Engineer: The target is ribosomal silencing factor RsfS from Akkermansiaceae, possibly one domain of it: MSPDSKELALACAQAASDIKAENVSIYDLRGTSSITDFAVICTASSVPHLRAVLRDVDKDVDEKYGISPVYAERTPNALWSVLDYIDVMVHVMSEEVREFYQMEQLWKDATRLEWTAQP

The starting design is a 65-residue minibinder: MLSELRAQAYFIFLIIQEQKGIPFSDELLDKVIEAVAEARGKEVTKEEEEEIREILRRRYERRNQ

Backbone model:
């Protein structure tokens, strides 16, 4: 069974949290965006950590649901990368990039989904 | 960097679509390219522009099928 977009967003957030991405947040955009349902935003502490987060989210989602992103950024030295699952977009950023663009201000009217990483 | 350019494009595309109600079109993509150039402080190369247009067009097609 394919997951709905909320279930997929939660799985992405959990995978990022499992590899210690920081400030993992989920924004429900189903009322404010026509191009996606959820954004998962998280912070990586280094370039190698950013790559590991992308790898682990991709791997976990594939293992759980057999789903691959339609676009996965693989640039080795990226400070901001996206995994695009169409109805869920995962943004992995350094803290500096996240603060500079202040993406979350654009979603101030969206519902921030309350979620808790499972141990 | 190319990865940051792609992320910037997704971010700017969301802003424009939500704020302006602009339908998906070459005109929308032109506005995305302009916004990315303004945000980064320099012009977008032809190769960068082609990549942004392809990524956004592919996403649009898949979501609307």
């Amino acid at each position: 069974m394919s997951p709905d977009s909320k279930e997929l967003a939660l799985a992405c957030a959990q995978a990022a949290s499992d590899i210690k991405a920081e400030n993992v947040s989920i924004y429900d955009l189903r009322g404010t965006s026509s191009i996606t349902d959820f954004a998962v935003i998280c912070t990586a502490s280094s370039v190698p950590h950013l790559r590991a987060v992308l790898r682990d989210v991709d791997k976990d989602v594939d293992e759980k649901y057999g789903i691959s992103p339609v676009y996965a950024e693989r640039t080795p030295n990226a400070l901001w990368s996206v995994l695009d699952y169409i109805d869920v977009m995962v943004h992995v950023m350094s803290e500096e990039v996240r603060e500079f663009y202040q993406m979350e201000q654009l979603w101030k009217d969206a519902t921030r989904l309350e979620w808790t990483a499972q141990p | 960097m190319l990865s940051e350019l792609r992320a910037q494009a997704y971010f700017i595309f969301l802003i424009i679509q939500e704020q302006k109600g602009i339908p998906f079109s070459d005109e929308l993509l032109d506005k995305v390219i302009e916004a990315v150039a303004e945000a980064r402080g320099k012009e977008v190369t032809k190769e960068e522009e082609e990549e942004i247009r392809e990524i956004l067009r592919r996403r649009y097609e898949r979501r609307n099928q």

What is the site like?

Analyst: Target strands supply W80, V82, D84 and M89, helices add Y101, M103 and L106, and loops contribute S34, I35, Y71 and W107. Every structure and binding outcome here is computed rather than measured. The starting design is our initial template, the best design so far.

Engineer: Are F11->D in the binder's first helix and I55->Y in its third likely to make it stickier?

Analyst: No, likely less sticky, so the template stays. Neither design settles into a reliable pose, so contacts cannot explain the loss or apportion it.

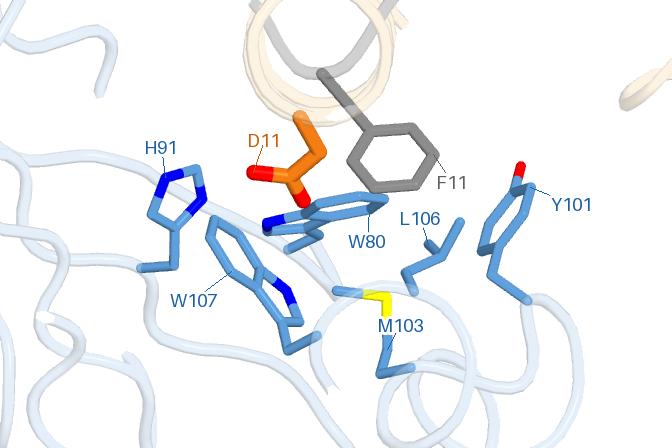
F11->D near target W80, M103 and W107, with the old side chain gray, the new one orange and target residues blue. Throughout, dashed lines are the polar contacts of just the one model drawn; the text counts only contacts that most of the models share.

Engineer: Would R59->K, in the third helix, change predicted binding?

Analyst: Yes, it is predicted to bind far more strongly and becomes the template. A credible pose appears, in which K59 forms a salt bridge with target D84, hydrogen-bonds to the backbone of I35 and I86, and rests against I35 and M89. Lysine's compact charged tip may fit among these acceptors better than arginine's broad one, though there is no earlier pose to compare.

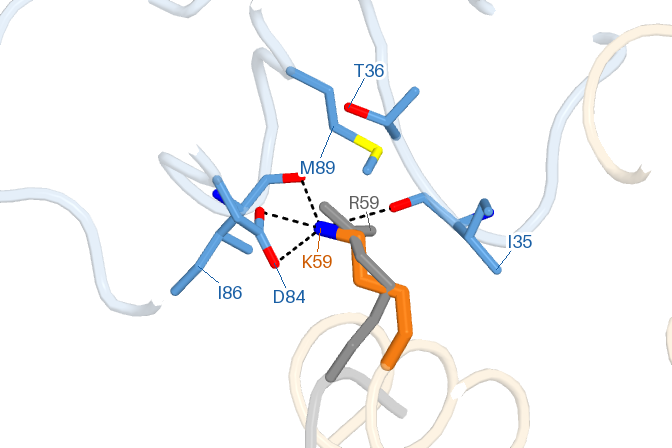
R59->K with target I35, D84, I86 and M89.

Engineer: What does Y10->M, in the first helix, do to predicted affinity?

Analyst: It reduces it. Both side chains lie against target V82 and M89, so the partners alone do not explain the drop. A rigid aromatic ring may cover these strand residues better than a flexible chain.

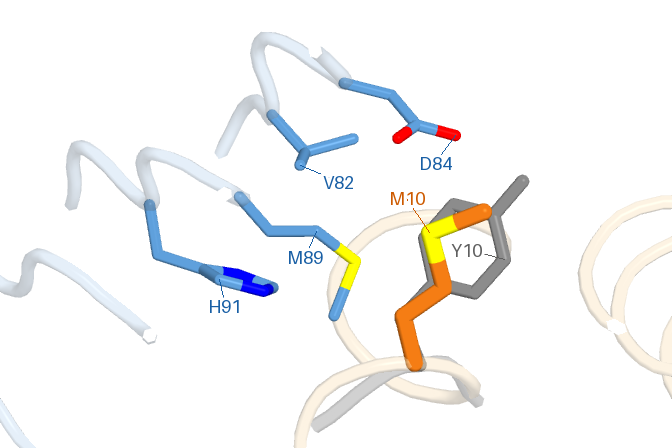
Y10->M with target V82, D84, M89 and H91.

Engineer: Are L14->I and E18->L, further along that helix, likely to make the binder stickier?

Analyst: No, likely far less sticky. Position 14 keeps target L29, I35 and W107 and adds M89, while position 18 leaves W107 and K108 for T32. Either substitution could be responsible.

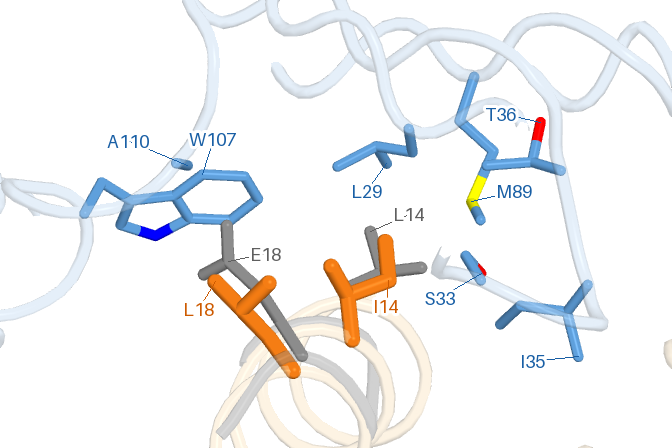
L14->I and E18->L with target L29, I35, M89 and W107.

Engineer: Would L14->I alone change modelled binding?

Analyst: Yes, it is modelled to bind more weakly. Position 14 retains target L29 and I35 but trades W107 for M89. Isoleucine branches closer to the backbone, which may suit this hydrophobic patch less well. The pair fares worse still, suggesting that E18->L adds a cost there.

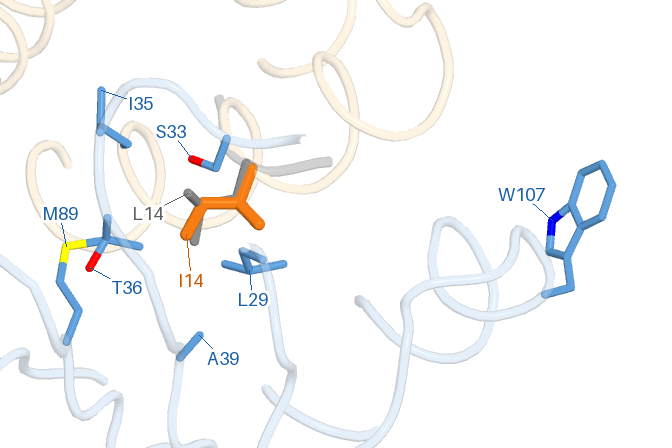
L14->I with target L29, I35, M89 and W107.

Engineer: What does Q8->M, in the first helix, do to expected affinity?

Analyst: It leaves it about the same, and the template stays. Q8 touches target W80 and hydrogen-bonds to Y101, whereas methionine nestles against both rings. Nonpolar contact may make up for the lost bond.

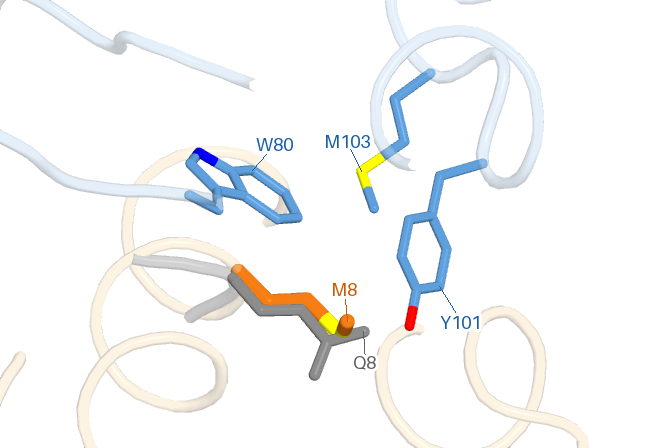
Q8->M with target W80, Y101 and M103.

Engineer: Is E4->L, in the binder's opening loop, likely to make it stickier?

Analyst: No, likely unchanged. A hydrogen bond to the backbone of target L79 gives way to contact with W80, apparently an even exchange. E4 is retained.

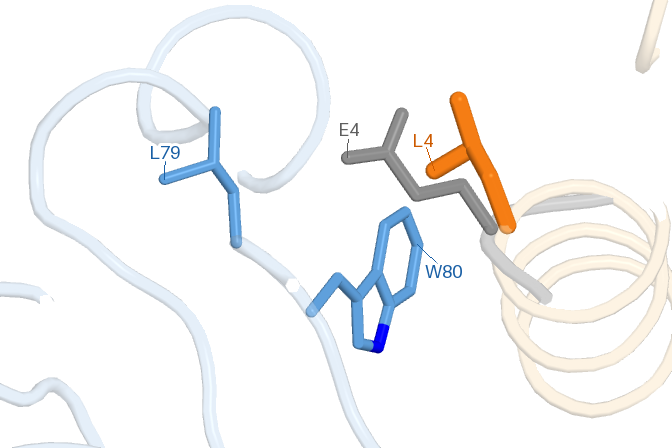
E4->L with target L79 and W80.

Engineer: Would Y10->R alter predicted binding?

Analyst: Yes, the prediction is far weaker binding. Arginine keeps tyrosine's contacts with target V82 and M89 and reaches Y71, while binder R6 loses Y71 and pairs with E73. A charge over this hydrophobic patch may be costly, since shedding its surrounding water takes energy.

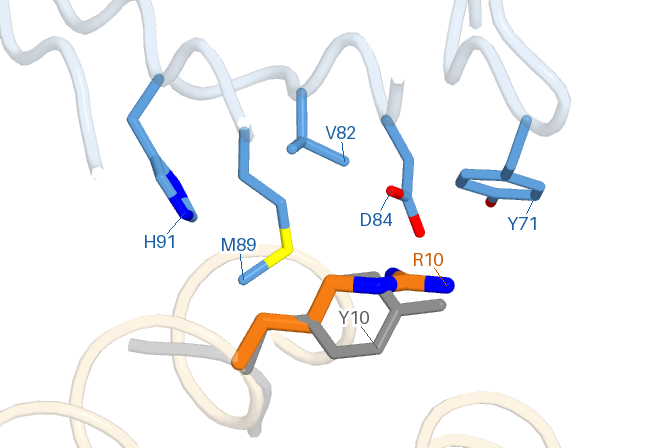
Y10->R with target Y71, V82, D84 and M89.

Engineer: What does Y10->N do to computed affinity?

Analyst: It reduces it sharply. The short, polar asparagine keeps target M89 but loses V82. With methionine falling short and arginine and asparagine far behind, I infer that this position favors a broad, largely nonpolar ring.

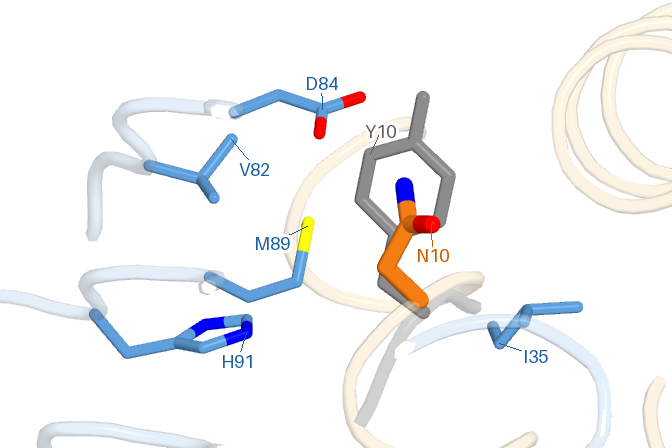
Y10->N with target V82, D84, M89 and H91.

Engineer: Is Q17->E, in the first helix, likely to make the binder stickier?

Analyst: No, likely less sticky. Q17 touches target S33 and hydrogen-bonds to the side chain and backbone of S34. Glutamate keeps those interactions and adds a bond to S33, so the local contacts do not account for the loss. A neutral amide may be easier to bury against this loop than a carboxylate.

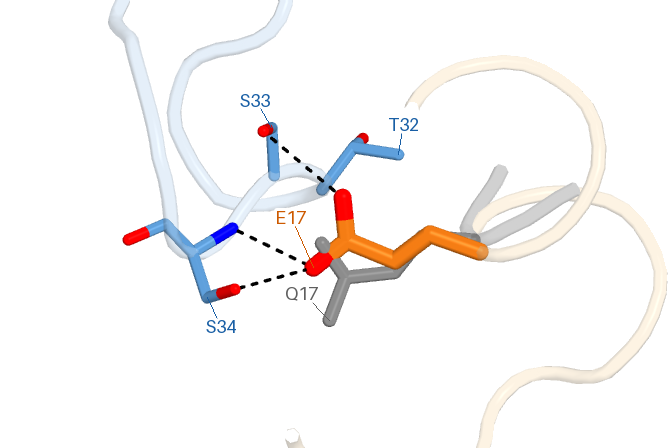
Q17->E with target T32, S33 and S34.

Engineer: Would R6->Q in the first helix, with Y60->T in the third, change expected binding?

Analyst: Yes, this variant is expected to bind far more weakly. Q6 preserves arginine's hydrogen bond and contact with target Y71. Y60 lies against target S34 and I35, which the smaller threonine only grazes, and nearby binder K59 and N64 lose hydrogen bonds to that loop's backbone. This points toward position 60, but neither substitution is isolated.

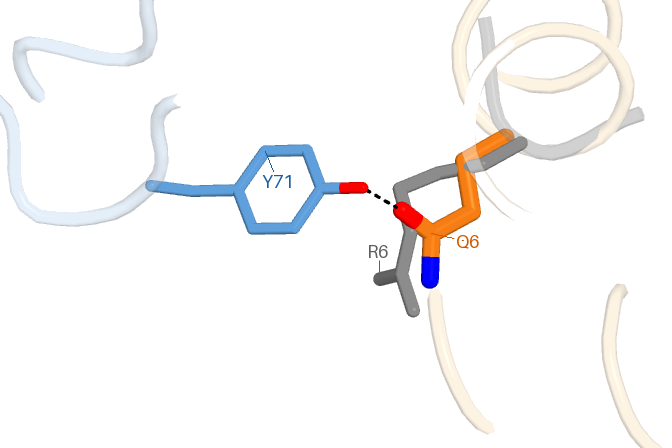
R6->Q with target Y71.

Engineer: What do R6->M and I15->Y, both in the first helix, do to predicted affinity?

Analyst: They reduce it greatly. M6 loses the hydrogen bond to target Y71 and scarcely reaches it. I15 sits against target L106 and W107, whereas tyrosine keeps only L106, perhaps because its ring fits poorly. Either change could be behind the drop.

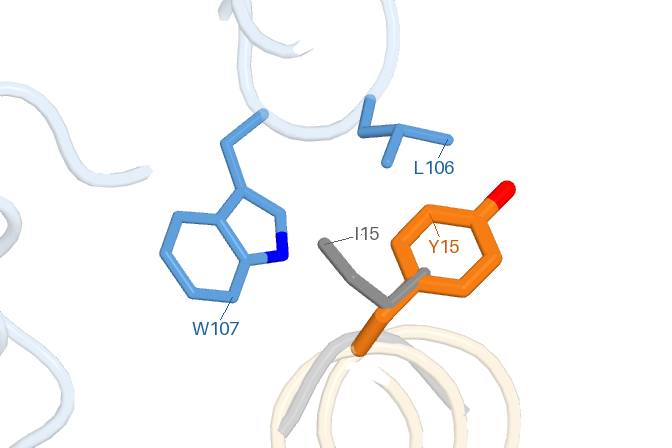
I15->Y with target L106 and W107.

Engineer: Is A39->S, in the second helix, likely to make the binder stickier?

Analyst: No, likely unchanged, so alanine stays. It touches target Y101, while serine only brushes F100 and Y101. This contact seems to contribute little.

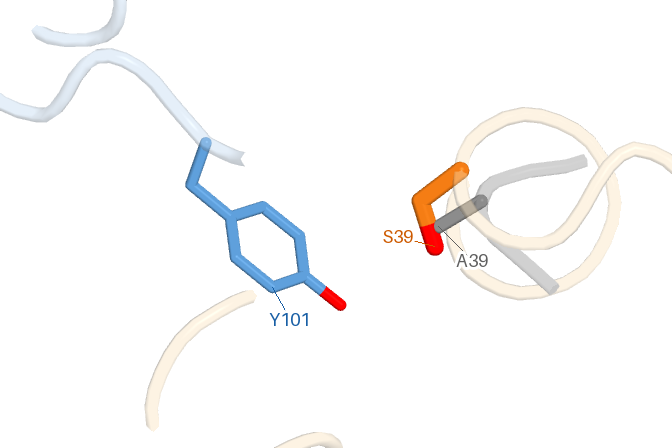
A39->S with target Y101.

Engineer: Would S3->I in the opening loop, with R63->K in the third helix, alter predicted binding?

Analyst: Yes, this variant is predicted to bind more strongly and becomes the template. Position 3 moves from target E73 to W80, a natural partner for isoleucine. Binder M1 now touches target L79, and binder L2 forms a backbone hydrogen bond with it, although binder E4 loses its own bond there and approaches the like-charged target E73. K63 keeps arginine's salt bridges with target D37 and D87 and its contacts with I35, T36 and I86. The visible change is mostly in the opening loop, but the credit cannot be divided.

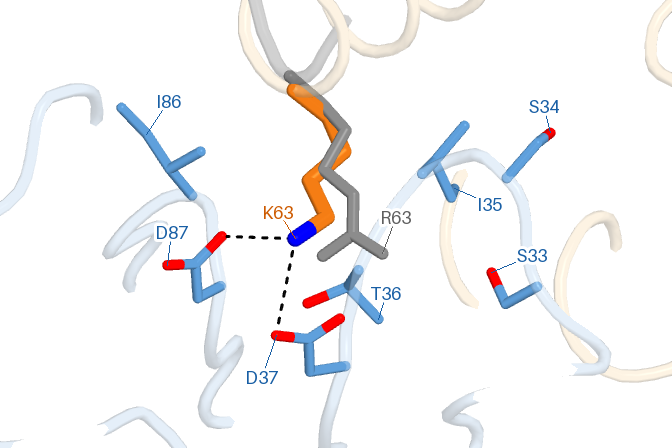
R63->K with target I35, T36, D37, I86 and D87.

Engineer: What do F11->W and E18->Q, in the first helix, do to modelled affinity?

Analyst: They leave it about level with the new template, which stays. Tryptophan keeps phenylalanine's contacts with target I41, W80, M103 and W107, exchanging M93 for H91. Q18 loses glutamate's hydrogen bond to W107 and hardly meets the target. Both may be tolerated, or their effects may cancel.

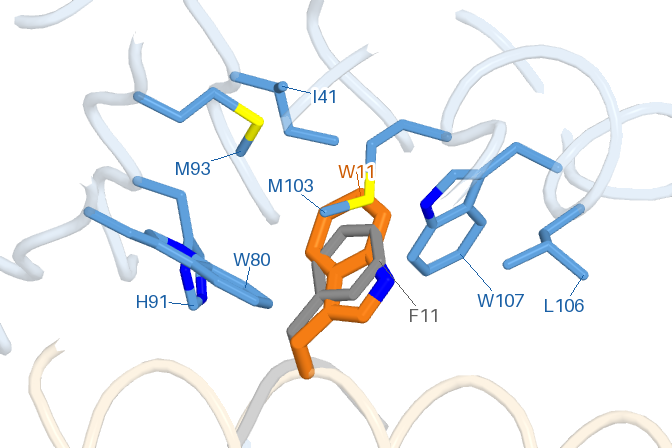
F11->W with target I41, W80, H91, M93, M103 and W107.

Engineer: Is F11->I likely to make the binder stickier?

Analyst: No, likely unchanged, and F11 remains. Isoleucine keeps target W80 and M103 and gains H91, but loses I41, M93 and W107. Binder Y10, I15 and E18 pick up contacts that may compensate. The pocket seems to accept hydrophobic side chains of different sizes.

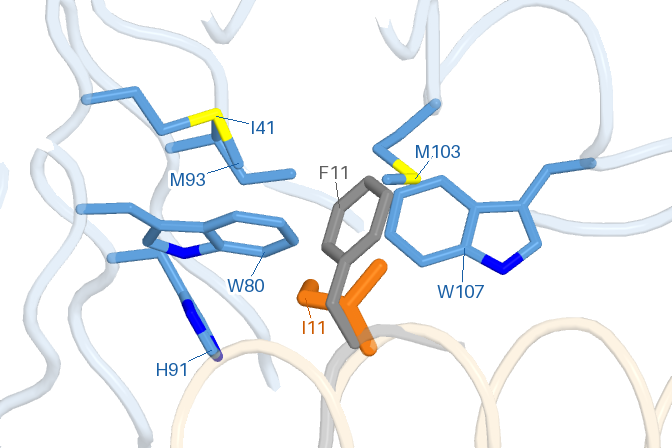
F11->I with target I41, W80, H91, M93, M103 and W107.

Engineer: Which design is best overall?

Analyst: The one carrying S3->I, R59->K and R63->K, which has a confidently modelled interface and is predicted to bind far better than the start: MLIELRAQAYFIFLIIQEQKGIPFSDELLDKVIEAVAEARGKEVTKEEEEEIREILRRKYERKNQ

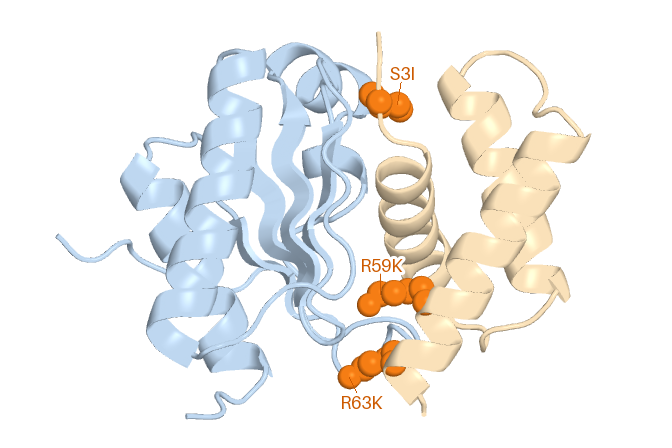
The final complex, with the target pale blue, the binder pale orange and side chains that differ from the start as orange spheres.

Engineer: What does this target want from a binder?

Analyst: The predictions favor a hydrophobic face on the first helix, with tyrosine at 10 over target V82 and M89, a sizeable nonpolar residue at 11 beside W80 and M103, and leucine at 14 against L29, I35 and W107. At 17 they favor neutral glutamine beside target S34.

On the third helix they favor positive charges facing the target's aspartates, above all K59 at D84. K63 at D37 and D87 is favored jointly with I3 against target W80. Binder positions 4, 8 and 39 tolerate the alternatives tried.

They argue against methionine, arginine or asparagine at 10, isoleucine at 14 and glutamate at 17. Aspartate at 11, leucine at 18, tyrosine at 15 or 55, threonine at 60 and replacements for R6 are suspect, though each appears only in a paired substitution.